A nanobody against the bacterial toxin RelE

The nanobody covered a surface of RelE that ran from a helix, across a largely hydrophobic loop, to a strand bearing charged side chains.

RelE sequence: MKLEFIYYSTRVERVILGLPKDLLTDFFAVQKMMIENGPNLGLPYTRAMGDGLFEIRLEAKDNIARVFYCTFKKSNIVILHSFIKKTRTTPDRELQLAKKRLKEVKQNG

Starting nanobody: QVKLQQSGGGLVQPGGSLRLSCAASESLLSDDVMGWYRQAPGNQRELVATIFSSGKTNYADSVKGRFTISRDNAKNTVYLQMNNLEPGDTAVYYCNLVRLDPDGRRQHYWGQGTQVTVSS

The two are predicted to dock like this:
Amino acid sequence: MKLEFIYYSTRVERVILGLPKDLLTDFFAVQKMMIENGPNLGLPYTRAMGDGLFEIRLEAKDNIARVFYCTFKKSNIVILHSFIKKTRTTPDRELQLAKKRLKEVKQNG
Amino acid sequence: QVKLQQSGGGLVQPGGSLRLSCAASESLLSDDVMGWYRQAPGNQRELVATIFSSGKTNYADSVKGRFTISRDNAKNTVYLQMNNLEPGDTAVYYCNLVRLDPDGRRQHYWGQGTQVTVSS
């Protein structure tokens, strides 16, 4: 079964592809591992956030980012939101946006 | 901090088998990801096999069906069983551990390297 990455919107895709080069390189590396091993790699690369929400954990020398996703129809990974992390914890604003988009994906599925 | 001590390797004829071992100086944590890389002269280090904390494994296409990665958490050891070896498998093999530090970053630990030579 082949995993496919789907973006919630073209804006989400643009934000991911516009990441600093080293973060984008890490994203493609983790993406490759997920395609080969399934969507739930586990720490240190991914983490379950509860209620069907997951995060990909990206890092580079000077930056950390998080990419929220869910699984859809067993073979799709839907990228919901991403942000560059400025603090040790995820700002509530970022998490709530991802949760809102998760609900929309589940309702429209 | 974590030290990885490799053993095994050596000279083998084509079609032969070797088993590499890599022992960690500390208990393996549930989130640790172990793997094997190799580097032939003049080439970049390449991933050979990975074993995730879930027990899932991943292999480079060039070794699929011939190599098997496994881990023994009681012995803090990861193994690479290499079967049907080919001259193209000649390389220095490196054990790798990826562990989260307290800041949530991935830290890589490397073993010292083990030469594997498959004579043509």

Numbering is sequential along each chain, not by antibody convention. All structures and binding outcomes here were computed, and none was measured.

At the outset, the binder's CDR2 lay against RelE's helix at Glu36 and Asn37 and reached loop residues Leu41 and Tyr45. CDR1 touched the loop at Leu43, while CDR3 ran from Pro44 to the strand around Glu59. Every change below is in the nanobody, and the starting design served as the first running best.

1. The first mutant combined p.Asn58Ser in CDR2 with p.Pro102Ser in CDR3. Asn58 had hydrogen-bonded to RelE's Glu36 and packed against it and Asn37, while Pro102 only grazed the target's Arg88. The prediction was enhanced binding, and both changes were carried forward. Ser58 just brushed the helix, Ser102 made no lasting contact, and the binder's Lys56 settled against Asn37. These contacts did not clearly explain the gain, and neither change could be credited alone.

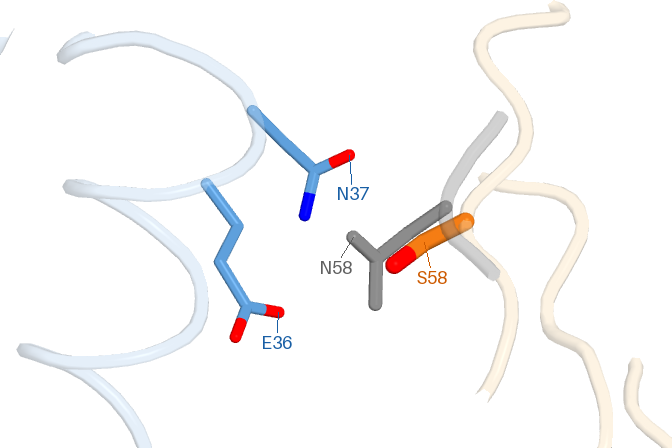
The p.Asn58Ser change beside RelE's Glu36 and Asn37, with the old side chain gray, the new one orange and target residues blue. Dashes in these pictures mark polar contacts in a single prediction; the text follows the consensus of the predictions, so the two can differ.

2. In CDR3, p.Leu100Val replaced a leucine that rested on RelE's Leu43 and Pro44. With the running best as the baseline, predicted affinity fell. Valine kept Pro44 but lost Leu43, probably because it was too short to span both.

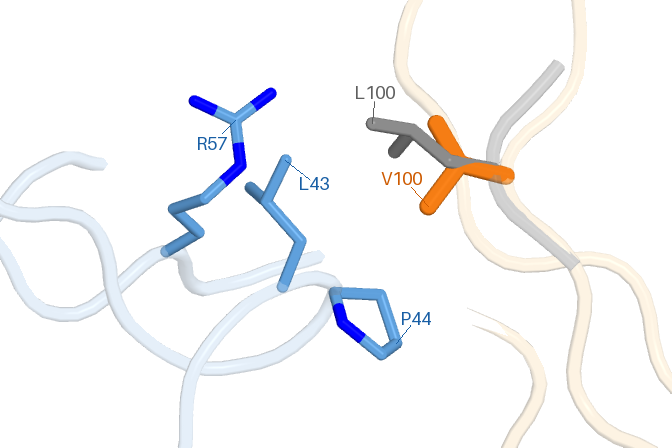
The p.Leu100Val change with RelE's Leu43, Pro44 and Arg57.

3. Nearby, p.Val98Trp altered a CDR3 valine in only glancing contact with the target's Pro44 and Tyr45. Modelled binding was severely impaired, and the nanobody could not be placed with confidence. There may have been no room for an indole ring against the loop.

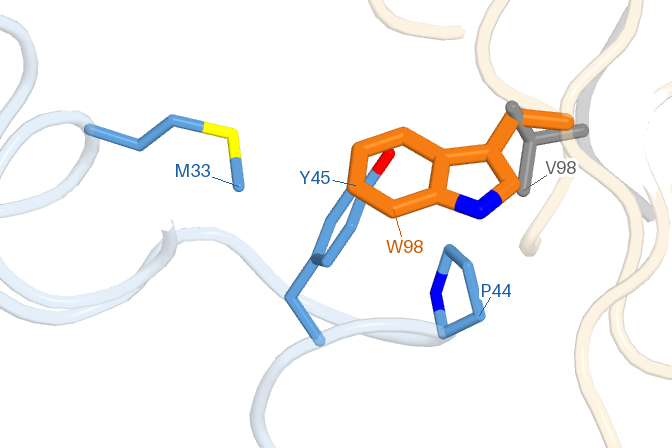
The p.Val98Trp mutant laid onto the earlier design's pose, with RelE's Met33, Pro44 and Tyr45.

4. Next came p.Arg105Pro. This CDR3 arginine had formed a salt bridge with RelE's Glu59, hydrogen-bonded to the backbone of its Ala60 and Lys61, and leaned on its Ile64. The predicted call was greatly reduced binding, with no reliable pose. Proline lacks both the charge and the hydrogen-bond donors, and may also have distorted CDR3.

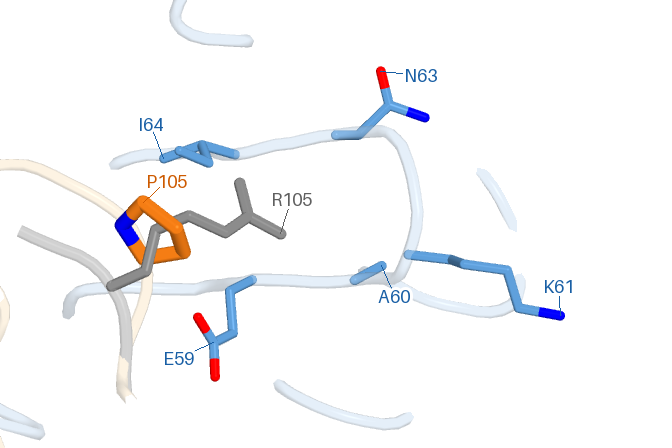
The p.Arg105Pro change with RelE's Glu59, Ala60, Lys61, Asn63 and Ile64.

5. In CDR2, p.Phe52Gln replaced a ring that packed against the target's Asn37, Leu41 and Tyr45. Relative to the running best, it lowered predicted affinity. Glutamine hydrogen-bonded to the backbone of RelE's Leu41 and Leu43, and the binder's Leu100 slipped off Leu43. The polar bonds apparently did not repay the lost hydrophobic packing.

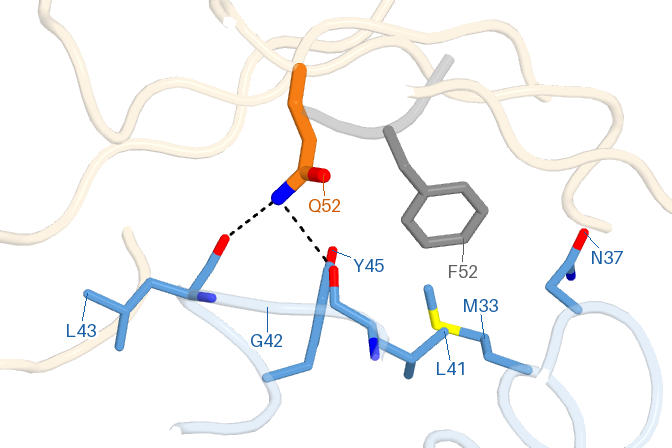
The p.Phe52Gln change with RelE's Met33, Asn37, Leu41, Gly42, Leu43 and Tyr45.

6. The CDR1 change p.Asp31Tyr involved an aspartate lying against RelE's Leu43. Predicted binding was essentially preserved, and the change was not kept. Tyrosine touched the same leucine and nothing new, suggesting a tolerant position at the rim.

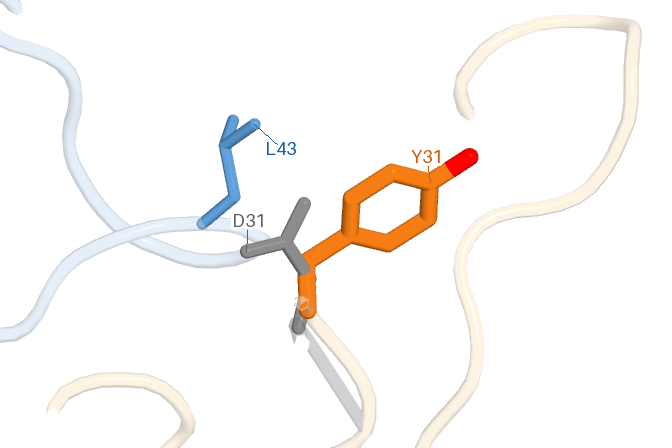
The p.Asp31Tyr change beside RelE's Leu43.

7. This mutant paired p.Ser58Asp with p.Gly104Tyr. Ser58 had skimmed the target's Glu36 and Asn37, and Gly104 in CDR3 had made a backbone hydrogen bond to its Arg57. The prediction was far weaker binding, without a trustworthy pose. Aspartate could have repelled Glu36, or tyrosine could have strained a loop that relied on glycine's flexibility; the two effects could not be separated.

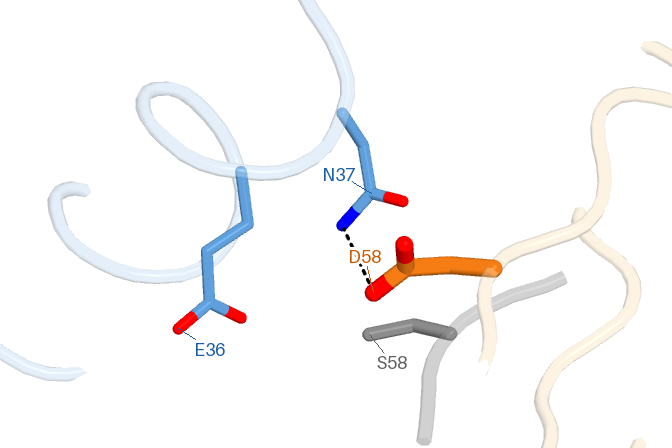
The p.Ser58Asp change with RelE's Glu36 and Asn37.

8. The change p.Ser53Thr added a methyl group to a CDR2 residue at the fringe of RelE's Leu41 and Leu43. Against the running best, predicted affinity rose, and threonine was carried forward. It made no steady contact itself, but the binder's Lys56 gained a hydrogen bond to the backbone of RelE's Asn40, and its Tyr59 a backbone bond to RelE's Lys32. Arg105 gave up its bond to the target's Lys61. The benefit was probably indirect, through the seating of CDR2.

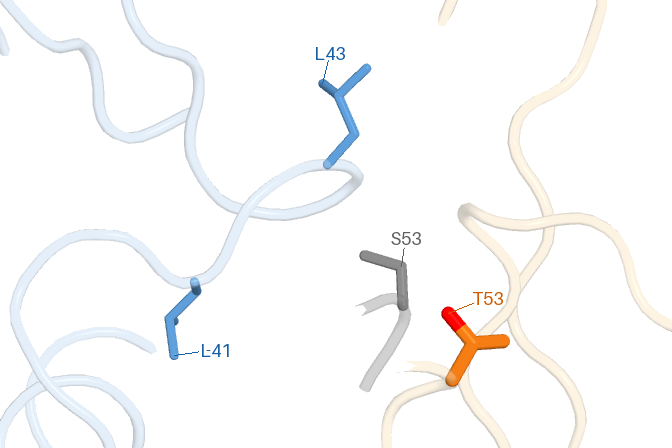
The p.Ser53Thr change with RelE's Leu41 and Leu43.

9. By now Ser58 hydrogen-bonded to RelE's Glu36, and p.Ser58Glu put an acid in its place. Computed binding was badly impaired. Glutamate formed a salt bridge with the target's Lys32 and touched its Met33, but the binder's Thr57 and Tyr59 lost their backbone bonds to the helix. A longer side chain, negatively charged near Glu36, probably pushed CDR2 out of position.

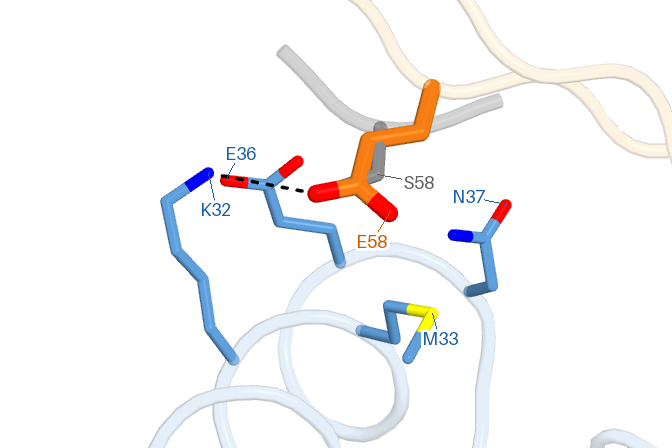
The p.Ser58Glu change with RelE's Lys32, Met33, Glu36 and Asn37.

10. Here p.Phe52Thr accompanied p.Ser58His. Phe52 had been packing on the target's Met33, Leu41 and Tyr45, and Ser58 bonding to Glu36. The predicted call was a large loss of binding. Thr52 found no stable partner, His58 lay against RelE's Asn37 and Leu41, and the binder's Asp61 came close to the like-charged Glu36. Lost packing and a shifted CDR2 could both have contributed.

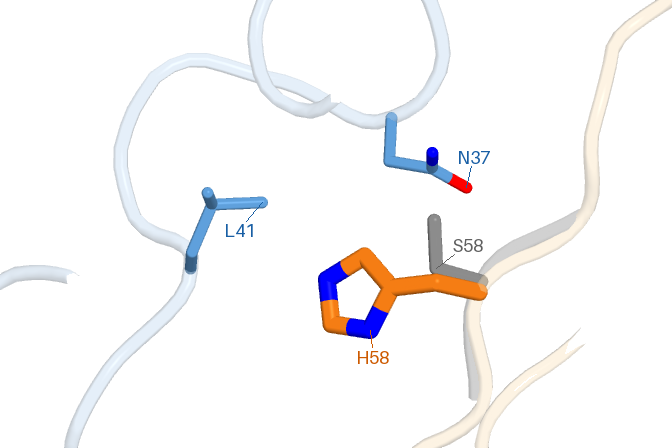
The p.Ser58His change with RelE's Asn37 and Leu41, the old binder laid onto the new pose.

11. Two conservative changes, p.Val98Leu and p.Leu100Ile, came together in CDR3. Val98 had lightly touched RelE's Pro44 and Tyr45, and Leu100 had covered Leu43 and Pro44. Taking the running best as the baseline, predicted affinity dropped sharply. Leu98 packed more fully and Ile100 kept both partners, while the binder's Arg106 lost contact with Pro44. Crowding was possible, but the contacts did not account for so large a drop.

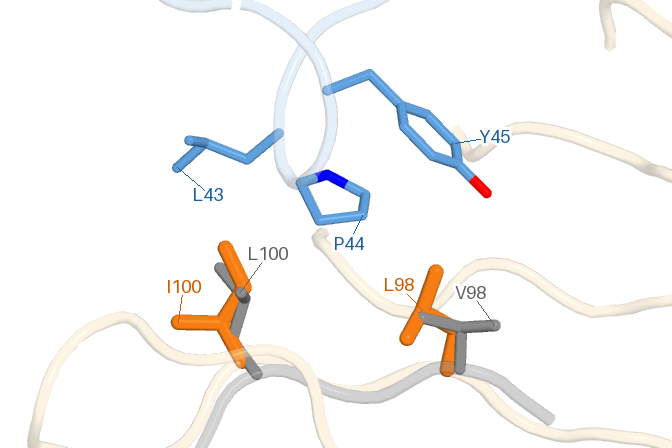
The p.Leu100Ile and p.Val98Leu changes with RelE's Leu43, Pro44 and Tyr45.

12. With p.Ser58Trp, a large ring replaced the hydroxyl bonded to RelE's Glu36. Binding was predicted to suffer. Tryptophan packed on the target's Met33 and Glu36, but RelE's Lys32 lost both its backbone bond with the binder's Tyr59 and its salt bridge with the binder's Asp61. The bulk probably held this edge of the nanobody off the helix.

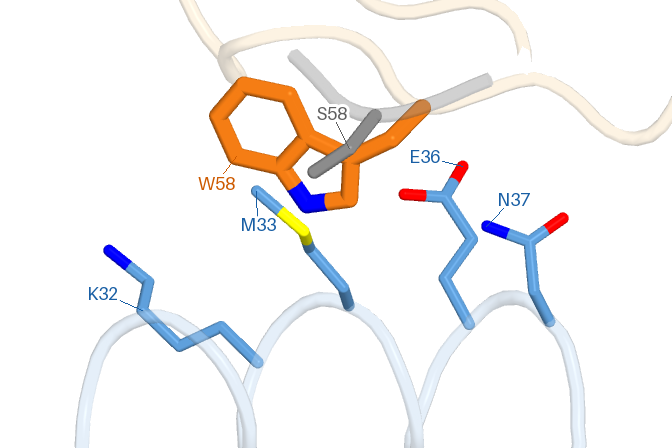
The p.Ser58Trp change with RelE's Lys32, Met33, Glu36 and Asn37.

13. The change p.Phe52His put a smaller, polar ring where phenylalanine met the target's Met33, Leu41 and Tyr45. The prediction was reduced binding. Histidine hydrogen-bonded to the backbone of RelE's Leu43 but lost that packing, and the binder's Ser58 let go of Glu36. As with glutamine, a polar group seemed a poor match for this patch.

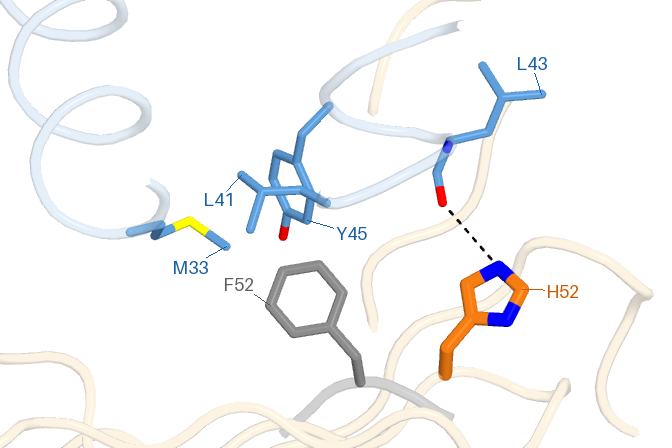
The p.Phe52His change with RelE's Met33, Leu41, Leu43 and Tyr45.

14. Then p.Leu100Lys introduced a charge where leucine covered RelE's Leu43 and Pro44. Compared with the running best, modelled affinity was lower. Lysine kept only Leu43, and in CDR1 the binder's Asp31 and Val33 lost their contacts with the loop. As with valine, covering just one of the two residues appeared insufficient.

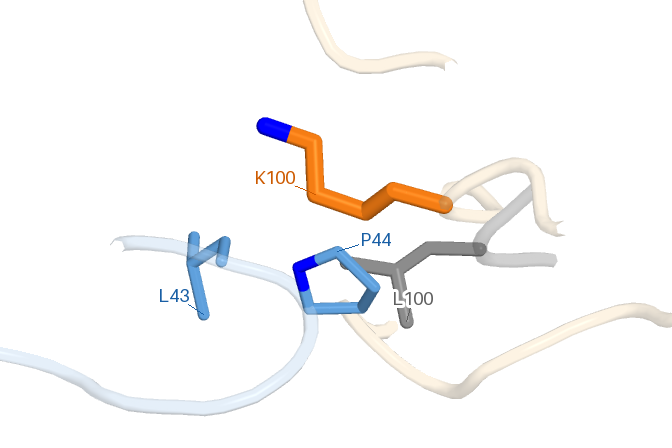
The p.Leu100Lys change with RelE's Leu43 and Pro44.

15. This mutant carried p.Ser58Gln and p.Arg105Tyr. Ser58 had bonded to RelE's Glu36, while Arg105 had paired with its Glu59, bonded to the Ala60 backbone and packed on its Ile64. Predicted binding was strongly impaired. Gln58 kept the Glu36 bond, though the binder's Lys56 and Thr57 each lost a hydrogen bond. Tyr105 kept the packing but neither polar interaction. The missing salt bridge was a plausible cause, but CDR2 was disturbed too.

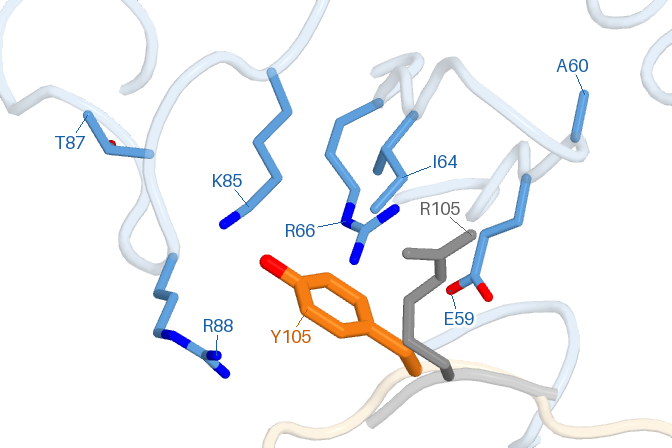
The p.Arg105Tyr change with RelE's Glu59, Ala60, Ile64, Arg66, Lys85, Thr87 and Arg88.

16. Next, p.Lys56His was combined with p.Leu100Phe. Lys56 had lain along the target's Asn37 and bonded to the Asn40 backbone, and Leu100 had sat on Leu43 and Pro44. The computed result was much weaker binding, with no dependable placement. Histidine may have lacked lysine's reach, or phenylalanine may have crowded the loop.

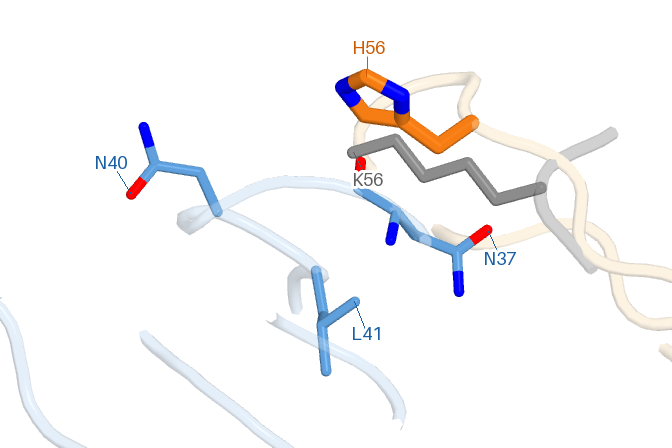
The p.Lys56His change with RelE's Asn37, Asn40 and Leu41.

17. The change p.Arg106Ile replaced a CDR3 arginine that formed salt bridges with RelE's Asp26 and Glu59, packed on Pro44 and Tyr45, and made a backbone bond to Glu59. Predicted affinity fell far below that of the running best, and no convincing pose emerged. Isoleucine could not pair with either acid, which probably removed a central anchor.

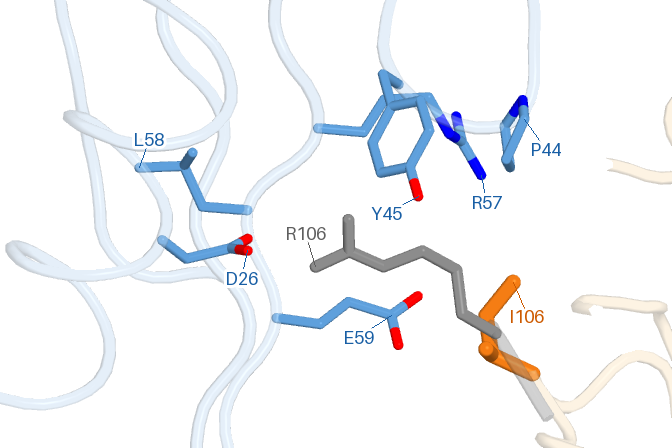
The p.Arg106Ile mutant laid onto the earlier design's pose, with RelE's Asp26, Pro44, Tyr45, Arg57, Leu58 and Glu59.

18. In CDR2, p.Tyr59Asp altered a residue whose backbone hydrogen-bonded to the target's Lys32. Modelled binding was greatly impaired. Aspartate held no steady contact, the binder's Thr57 lost its bond to RelE's Asn37, and Phe52 came off RelE's Tyr45. Since the original contact used the backbone, the ring may have served to support CDR2's shape.

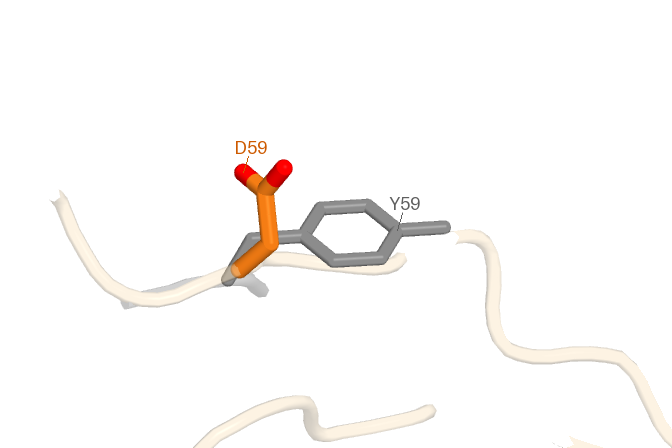
The p.Tyr59Asp change, the old binder laid onto the new pose, with no target residue near enough to draw.

19. With p.Phe52Met, a flexible nonpolar chain replaced the ring on RelE's Met33, Leu41 and Tyr45. The predicted call was enhanced binding, and the change was kept. Methionine held Leu41 and Tyr45, and the binder's Lys56 gained packing on Leu41, although some contacts elsewhere lapsed, including the salt bridge to RelE's Lys32. Unlike glutamine or histidine, methionine preserved the hydrophobic contact, and it may have fitted more easily than a rigid ring.

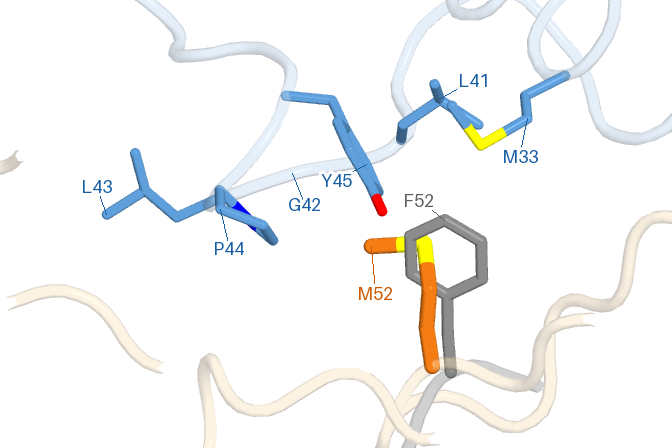
The p.Phe52Met change with RelE's Met33, Leu41, Gly42, Leu43, Pro44 and Tyr45.

That mutant was the best overall, carrying p.Phe52Met, p.Ser53Thr, p.Asn58Ser and p.Pro102Ser. It was predicted to bind far better than the starting design, with a confidently modelled interface.

Final nanobody: QVKLQQSGGGLVQPGGSLRLSCAASESLLSDDVMGWYRQAPGNQRELVATIMTSGKTSYADSVKGRFTISRDNAKNTVYLQMNNLEPGDTAVYYCNLVRLDSDGRRQHYWGQGTQVTVSS

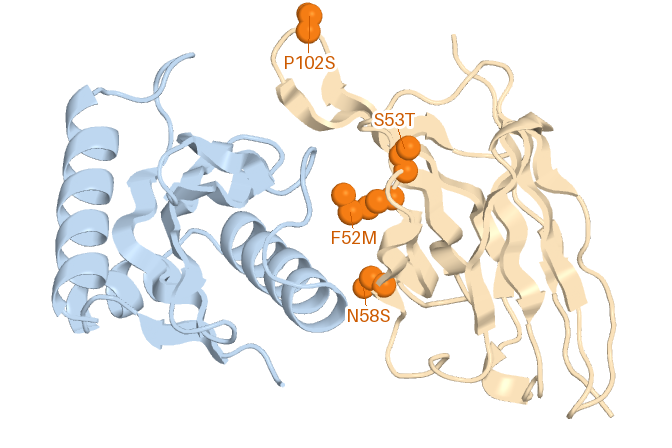
The final complex, with RelE pale blue, the nanobody pale orange and side chains that differ from the start as orange spheres.

For this face of RelE, the predictions favored arginines at binder positions 105 and 106, both paired with the target's Glu59 and the latter also with Asp26. Over the hydrophobic loop they favored nonpolar side chains of the right size: methionine at binder position 52 on Leu41 and Tyr45, leucine at 100 across Leu43 and Pro44, and nothing larger than valine at 98. Along the helix they favored a small serine at binder position 58 beside Glu36, with Thr53, Lys56 and Tyr59 apparently helping to seat CDR2. Binder position 31 accepted either aspartate or tyrosine.

The predictions argued against polar residues at binder position 52, bulk or negative charge at 58, a shorter or charged residue at 100, and removal of either arginine. New contacts seldom helped when they cost hydrophobic packing or CDR2's backbone bonds to the helix.